The target is a helix-turn-helix domain-containing protein from Thermodesulfobacteriota, possibly a single domain of it, and the binder is an 83-residue minibinder.

Target sequence: MDKVSIGEQKLLGMLRAAGQPKKASYNPSEVVAILGICPRTFWTMVGDYEPDPDSGQPLNPATLDSYMLRRSRRVRHDELAAYLERNNTYQRNNAIDPRQMALF

Starting binder: MLSEKEKEVLEFLKKYGGSFEKIGKKLDEKAEKLKKEYGEEEAKEFLEELKSTFENLYEKVDDDDQIQNLIQFAISVLDENIQ

Here is the predicted structure of the unmutated complex.
Amino acid sequence: MDKVSIGEQKLLGMLRAAGQPKKASYNPSEVVAILGICPRTFWTMVGDYEPDPDSGQPLNPATLDSYMLRRSRRVRHDELAAYLERNNTYQRNNAIDPRQMALF
Amino acid sequence: MLSEKEKEVLEFLKKYGGSFEKIGKKLDEKAEKLKKEYGEEEAKEFLEELKSTFENLYEKVDDDDQIQNLIQFAISVLDENIQ
Repeated sequence: MDKVSIGEQKLLGMLRAAGQPKKASYNPSEVVAILGICPRTFWTMVGDYEPDPDSGQPLNPATLDSYMLRRSRRVRHDELAAYLERNNTYQRNNAIDPRQMALF
Repeated sequence: MLSEKEKEVLEFLKKYGGSFEKIGKKLDEKAEKLKKEYGEEEAKEFLEELKSTFENLYEKVDDDDQIQNLIQFAISVLDENIQ
């Protein structure tokens, strides 16, 4: 019916590949496994997160919004999808290269 | 109540807590100095004790999200250096 975002599509694929069920939120070990990062990187991403008060988007797109549930850090499913959307490497890396364009 | 070791690591985090990169660099450098001075096995024992101090501190800091994140980061750095 409604088209899911590229970020959501990627996240669902990564969850299937990992054998991980879709959940409302994920703990640090789950996020580390889903994104293929190390724990040091994960804690830096959540620690560096700062939203732009005007747009509500993170100032650094490579960071993750998160919240504490009791004493456990959680990252929402929709935040992981948004992270993957903000950081779509294919779109960024396959933009027209000005050096190549200048040759022609 | 914080032990003396726990007070020392908390002061370290407060001193450098504006920069995850600096905390990571300081811990990496500490690990390298220990390995060079005392050898790998004794250095690992000290790093395990330091990690335990951070873990104990984590259980005692209750209402400071940034300090809690810095502790978890420090533990992850120490784990890399213990490997």

The target's site comprises helical residues P39, R40, W43, T44, V46, G47 and D48, strand residues M68 and R73, and loop residues C38 and R71. Nothing here has been assayed: all structures and effects on binding are computed. The starting binder has no reliably predicted position on the target.

## Step 1: D65→Q

Predicted summary for D65→Q: a setback. The edit removes a negative charge from the binder's helix 4. Neither version docks reliably, so contacts cannot explain the difference, and D65 stays.

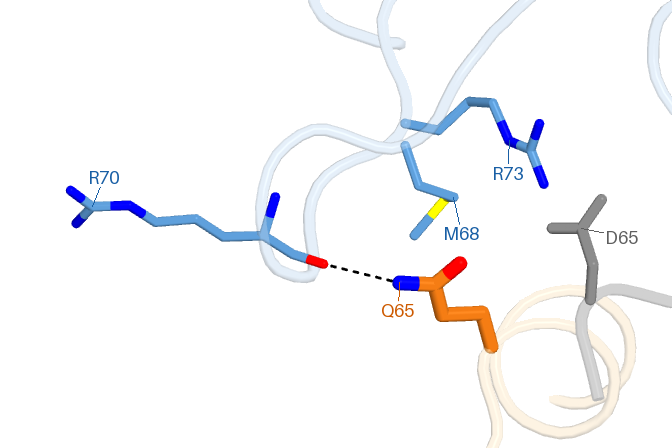
D65→Q near target M68, R70 and R73, with the old side chain gray, the new one orange and target residues blue. Throughout, dashed lines are the polar contacts of just the one model drawn; some don't hold up in repeat predictions, and the text doesn't count them.

## Step 2: F20→L, E42→K

With F20→L and E42→K, binding is expected to increase relative to the best design so far. The binder now docks, with L20 in helix 2 resting against target G47, while K42 in helix 3 makes no lasting contact. Leucine may suit the surface that glycine leaves open, though neither edit is tested alone. Both carry forward.

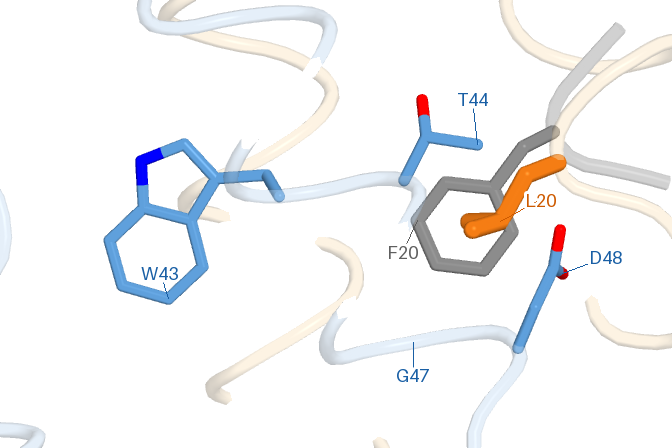
F20→L beside target W43, T44, G47 and D48.

## Step 3: L20→S, G24→K, D62→W, Q72→T

For L20→S, G24→K, D62→W and Q72→T, we'd expect much weaker binding than the best design so far offers. Reliable docking disappears. Previously, L20 covers target G47, G24 grazes target R40, loop residue D62 forms a salt bridge with target R71, and Q72 in helix 4 lies against target W43. Any of these losses could matter.

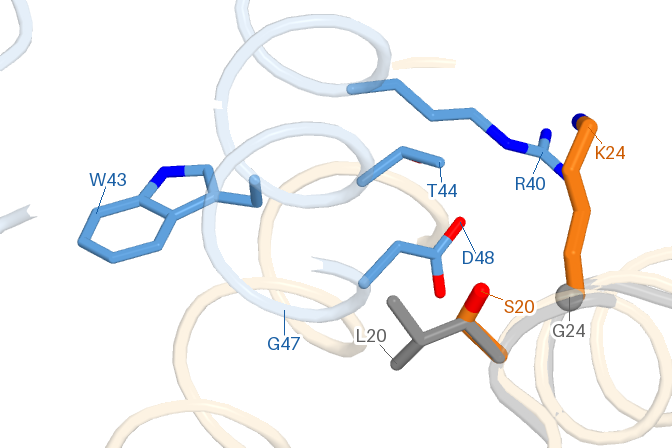
L20→S and G24→K, overlaid on the earlier pose, with target R40, W43, T44, G47 and D48.

## Step 4: G24→A, E59→L, D62→E, E80→D

The predicted call on G24→A, E59→L, D62→E and E80→D: they sharply reduce binding. The binder's placement becomes uncertain. Before the edits, E59 and D62 pair with target R71, and E80 with target R40. Leucine removes one charge and the acid swaps alter the reach of two others, plausibly disturbing these salt bridges.

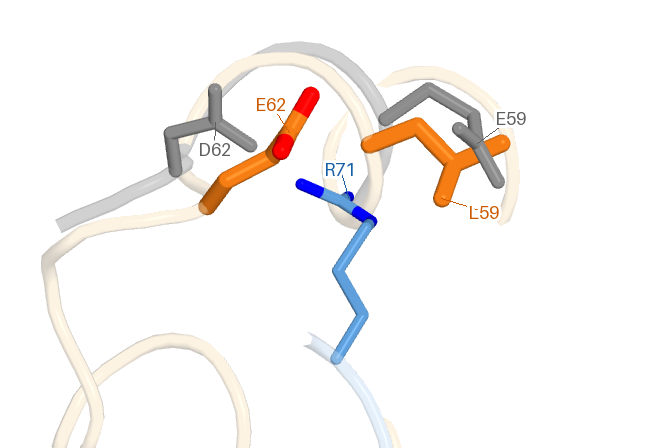
E59→L and D62→E, overlaid on the earlier pose, with target R71.

## Step 5: L20→R, D65→Y, Q72→F, F73→Y

With L20→R, D65→Y, Q72→F and F73→Y, predicted affinity falls steeply. No dependable pose remains. The edits remove D65's salt bridge to target R73, put charge beside target G47 and alter two residues lying against target W43, so the cause cannot be singled out.

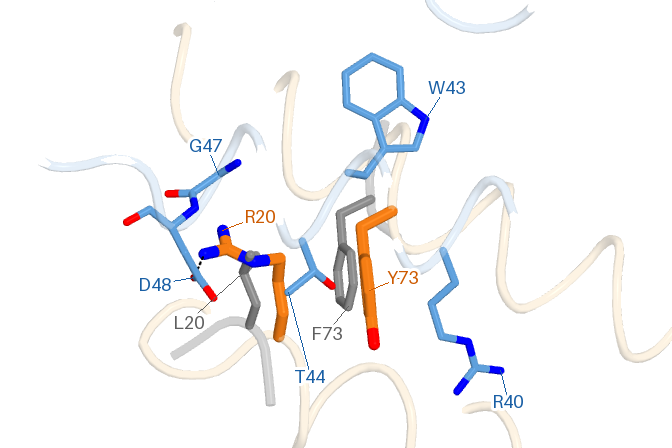
L20→R and F73→Y with target R40, W43, T44, G47 and D48.

## Step 6: F73→Y, S76→H

Predicted summary for F73→Y and S76→H: a large setback. The binder no longer docks convincingly. In helix 4, F73 had rested against target W43, and S76 against target P39 and R40. An added hydroxyl and a bulky ring may crowd this patch.

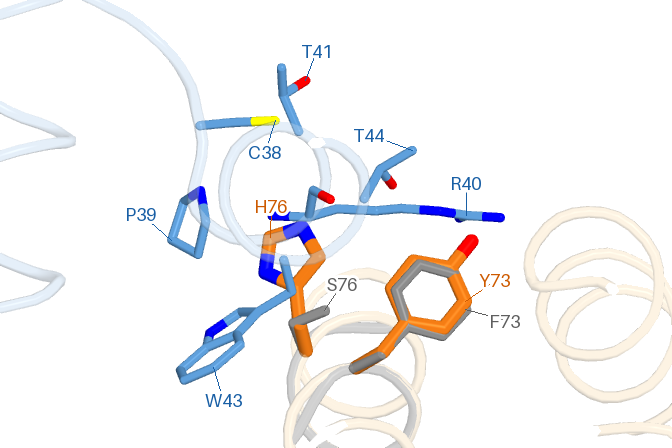
S76→H and F73→Y, overlaid on the earlier pose, near target P39, R40 and W43.

## Step 7: S19→N, S76→A

After S19→N and S76→A, binding is expected to increase. Loop position 19 has no lasting target contact either way. A76 keeps serine's contacts with target P39 and R40, and binder F73 now reaches R40 too. Small, nonpolar, helix-favoring alanine may seat better here, although its effect is not isolated. Both edits are kept.

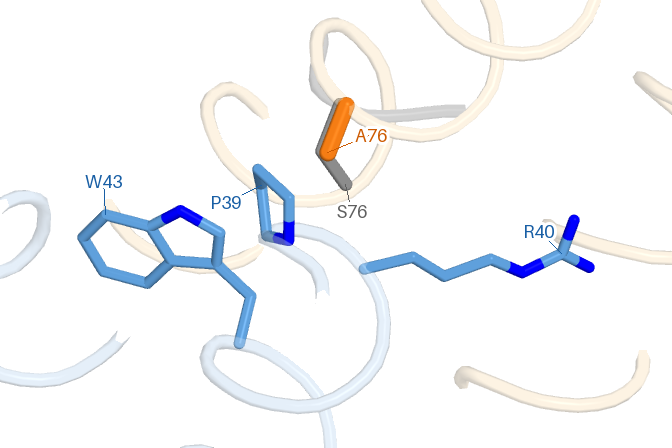
S76→A beside target P39, R40 and W43.

## Step 8: Q68→V, E80→W

For Q68→V and E80→W, we'd expect far weaker binding. The model cannot place this variant reliably. Binder Q68 had only brushed target M68 and R71, whereas E80 had both leaned on target R40 and paired with its charge. Tryptophan cannot supply that salt bridge, making it a likely contributor.

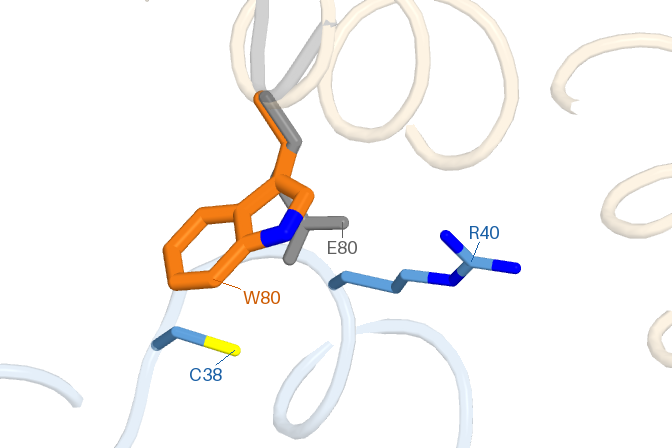
E80→W, overlaid on the earlier pose, with target C38 and R40.

## Step 9: L20→V, V77→Y

The predicted call on L20→V and V77→Y: they greatly reduce binding. Docking becomes unreliable. Valine may be too short to replace L20 against target G47, and tyrosine may be too large for V77's place in helix 4 against target R40.

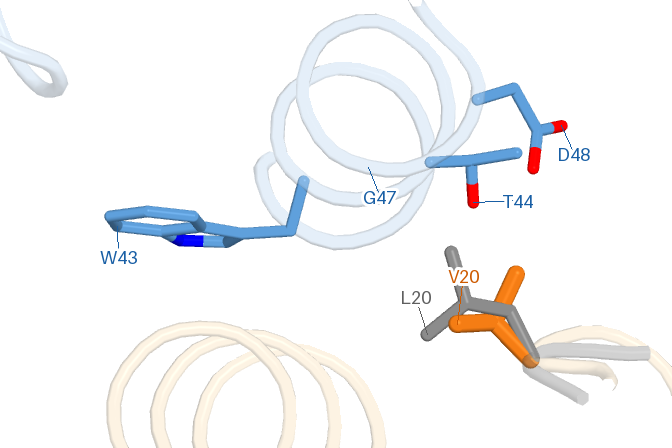
L20→V, overlaid on the earlier pose, with target W43, T44, G47 and D48.

## Step 10: L20→F, A76→S

With L20→F and A76→S, predicted affinity drops sharply. Both edits restore starting residues, and the binder still docks. F20 touches target T44 as well as G47, while S76 keeps target P39 but loses R40. Touching more of the target at position 20 evidently does not ensure a better fit.

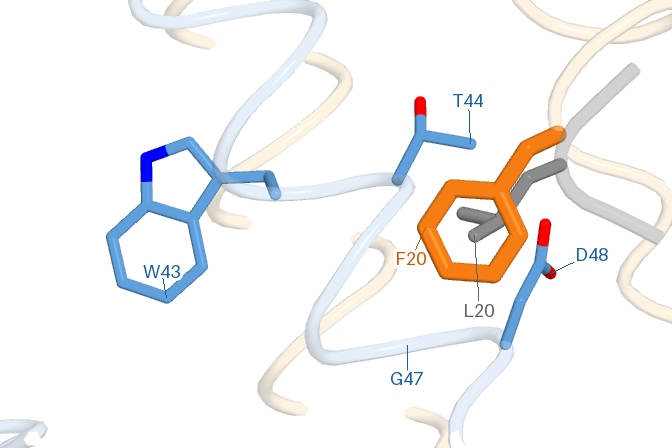
L20→F beside target W43, T44, G47 and D48.

## Step 11: L20→A, Q72→F

Predicted summary for L20→A and Q72→F: a major setback. The complex loses its defined arrangement. Alanine may leave a gap over target G47 where leucine sat, and a rigid ring may fit against target W43 less readily than flexible glutamine.

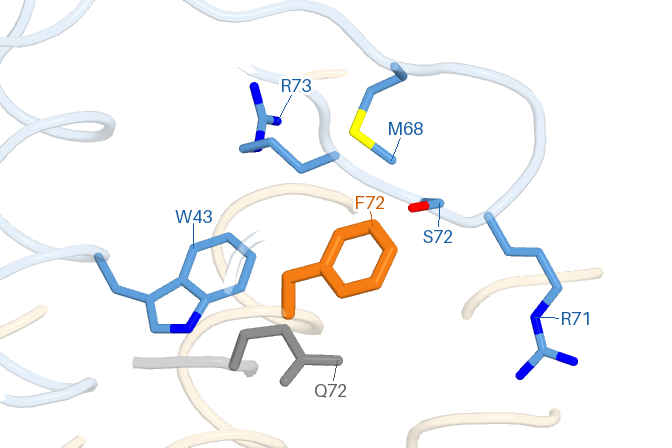
Q72→F with target W43, M68, R71, S72 and R73.

## Step 12: L20→R, E59→F, Q72→K, V77→S

After L20→R, E59→F, Q72→K and V77→S, binding is expected to decrease greatly. R20 keeps target G47 and adds a salt bridge to target D48, while S77 hydrogen-bonds to target R40 where valine had packed. F59 still grazes target R71, and K72 still meets target W43.

However, the binder shifts: Y58 loses its hydrogen bonds with target R71, and N69 loses contact with target W43. The new polar contacts apparently do not compensate.

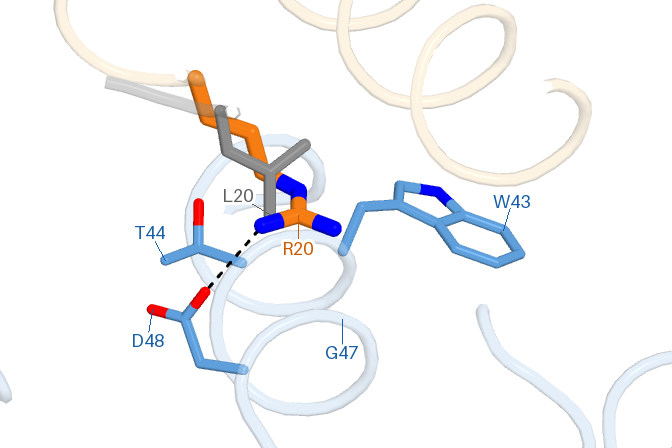
L20→R beside target W43, T44, G47 and D48.

## Step 13: G24→W, A76→M

For G24→W and A76→M, we'd expect much weaker binding. No trustworthy pose emerges. Both edits enlarge tiny residues near target R40, with A76 also adjoining target P39, so crowding is a reasonable explanation.

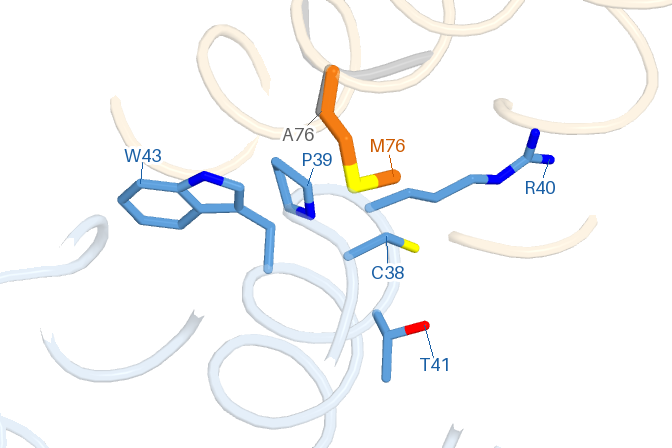
A76→M, overlaid on the earlier pose, near target P39, R40 and W43.

## Step 14: D28→E, D65→E

The predicted call on D28→E and D65→E: they reduce binding. E28 in helix 2 preserves the salt bridge to target R40. E65 lies against target M68 and R73 but loses aspartate's salt bridge to R73, suggesting that length matters as well as charge.

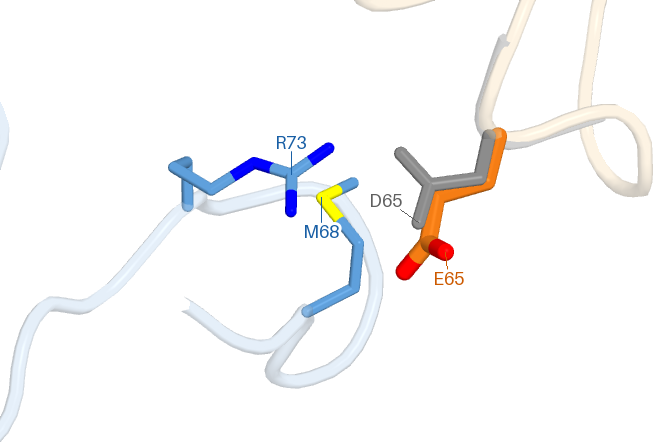
D65→E with target M68 and R73.

## Step 15: D65→L

With D65→L, predicted affinity falls. Leucine trades the salt bridge to target R73 for nonpolar contact with target M68. As the only edit, it suggests that the charge pair is worth more here than the packing.

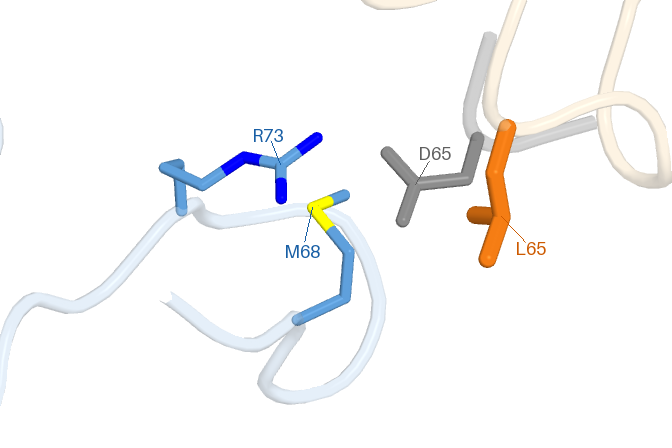
D65→L with target M68 and R73.

## Step 16: Q68→F

Predicted summary for Q68→F: an improvement. Where glutamine in helix 4 only skims target M68 and R71, phenylalanine settles against both. Its broad ring probably suits methionine and the hydrocarbon stretch of arginine. This single edit accounts for the gain and carries forward.

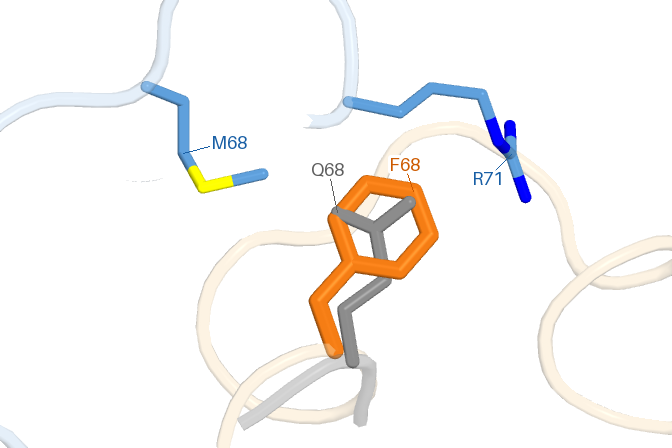
Q68→F with target M68 and R71.

## Step 17: V61→A, E80→R

After V61→A and E80→R, binding is expected to decrease sharply. The binder loses its settled position. Loop residue V61 had lightly touched target R71, while E80 had formed a salt bridge with target R40. Reversing that charge probably turns attraction into repulsion, though alanine may contribute too.

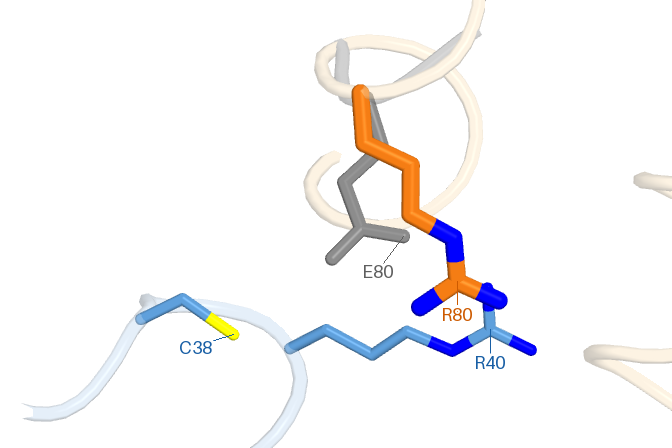
E80→R, overlaid on the earlier pose, with target C38 and R40.

## Step 18: E40→I, Q66→K, L70→M, L78→I

For E40→I, Q66→K, L70→M and L78→I, we'd expect stronger binding. None of these positions, one in helix 3 and the rest in helix 4, holds a target contact before or after. Contacts leave the gain unexplained, though the binder's own fold may benefit. All four are kept.

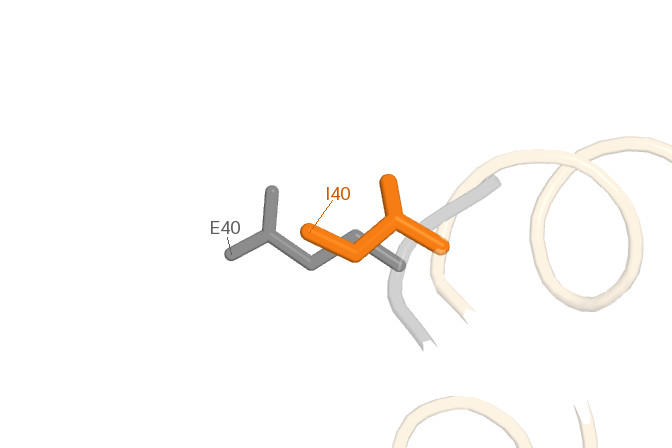
E40→I, with no target residue close enough to draw.

## Step 19: N69→D, F73→Y

The predicted call on N69→D and F73→Y: they strongly reduce binding. Y73 retains contact with target R40 and W43. D69 touches W43 but loses asparagine's hydrogen bond to its backbone, and pairs with target R73. Binder D65 loses its own bridge to R73 and meets target M68 instead, suggesting that the acids compete. L20 also leaves target G47, and A76 leaves target R40.

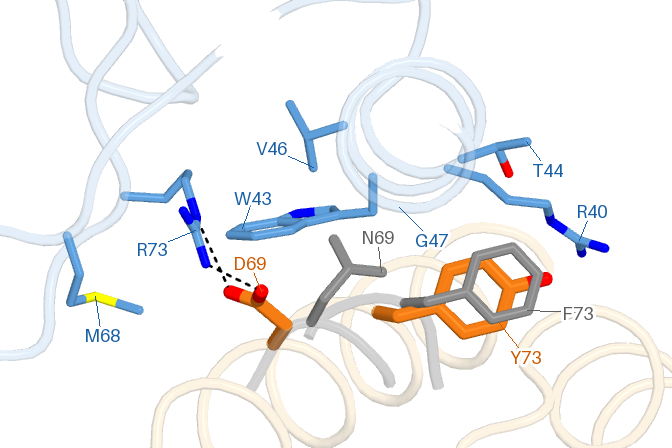
N69→D and F73→Y among target residues including R40, W43, M68 and R73.

## What the predictions favor

The best design overall comes from step 18, with a confidently modelled interface and far better predicted binding than the start. It carries S19→N, F20→L, E40→I, E42→K, Q66→K, Q68→F, L70→M, S76→A and L78→I.

Final binder: MLSEKEKEVLEFLKKYGGNLEKIGKKLDEKAEKLKKEYGIEKAKEFLEELKSTFENLYEKVDDDDKIFNMIQFAIAVIDENIQ

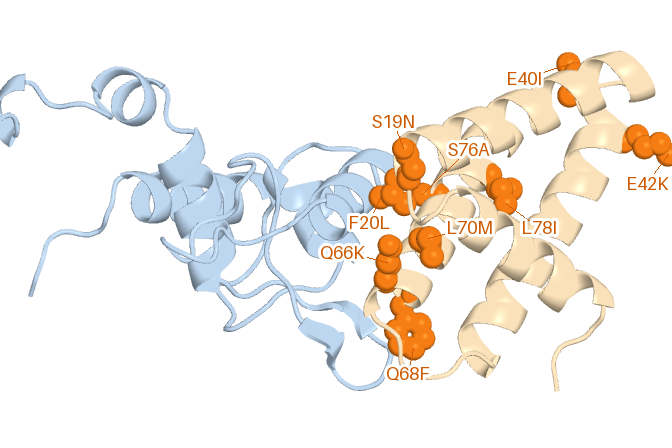
The final complex, with the target pale blue, the binder pale orange and side chains that differ from the start as orange spheres.

The predictions favor acids facing the target's arginines: binder D28 and E80 at R40, D63 at R71, and D65 at R73. Binder Y58 and V61 also hold target R71 through hydrogen bonds involving backbone atoms.

Helix 4 carries most of the packing. The favored residues are aromatic F68 against target M68 and R71, Q72 and F73 against target W43, small A76 against target P39 and R40, and compact V77 against R40. Neutral N69 bonds to the backbone of target W43, while medium-sized, nonpolar L20 in helix 2 covers target G47.

The predictions argue against replacing D65 or E80, adding bulk at binder positions 24, 76 or 77, placing tyrosine at 73 or an acid at 69, and exchanging L20. Apart from the D65 result, these cautions come from combined edits, so each is tentative.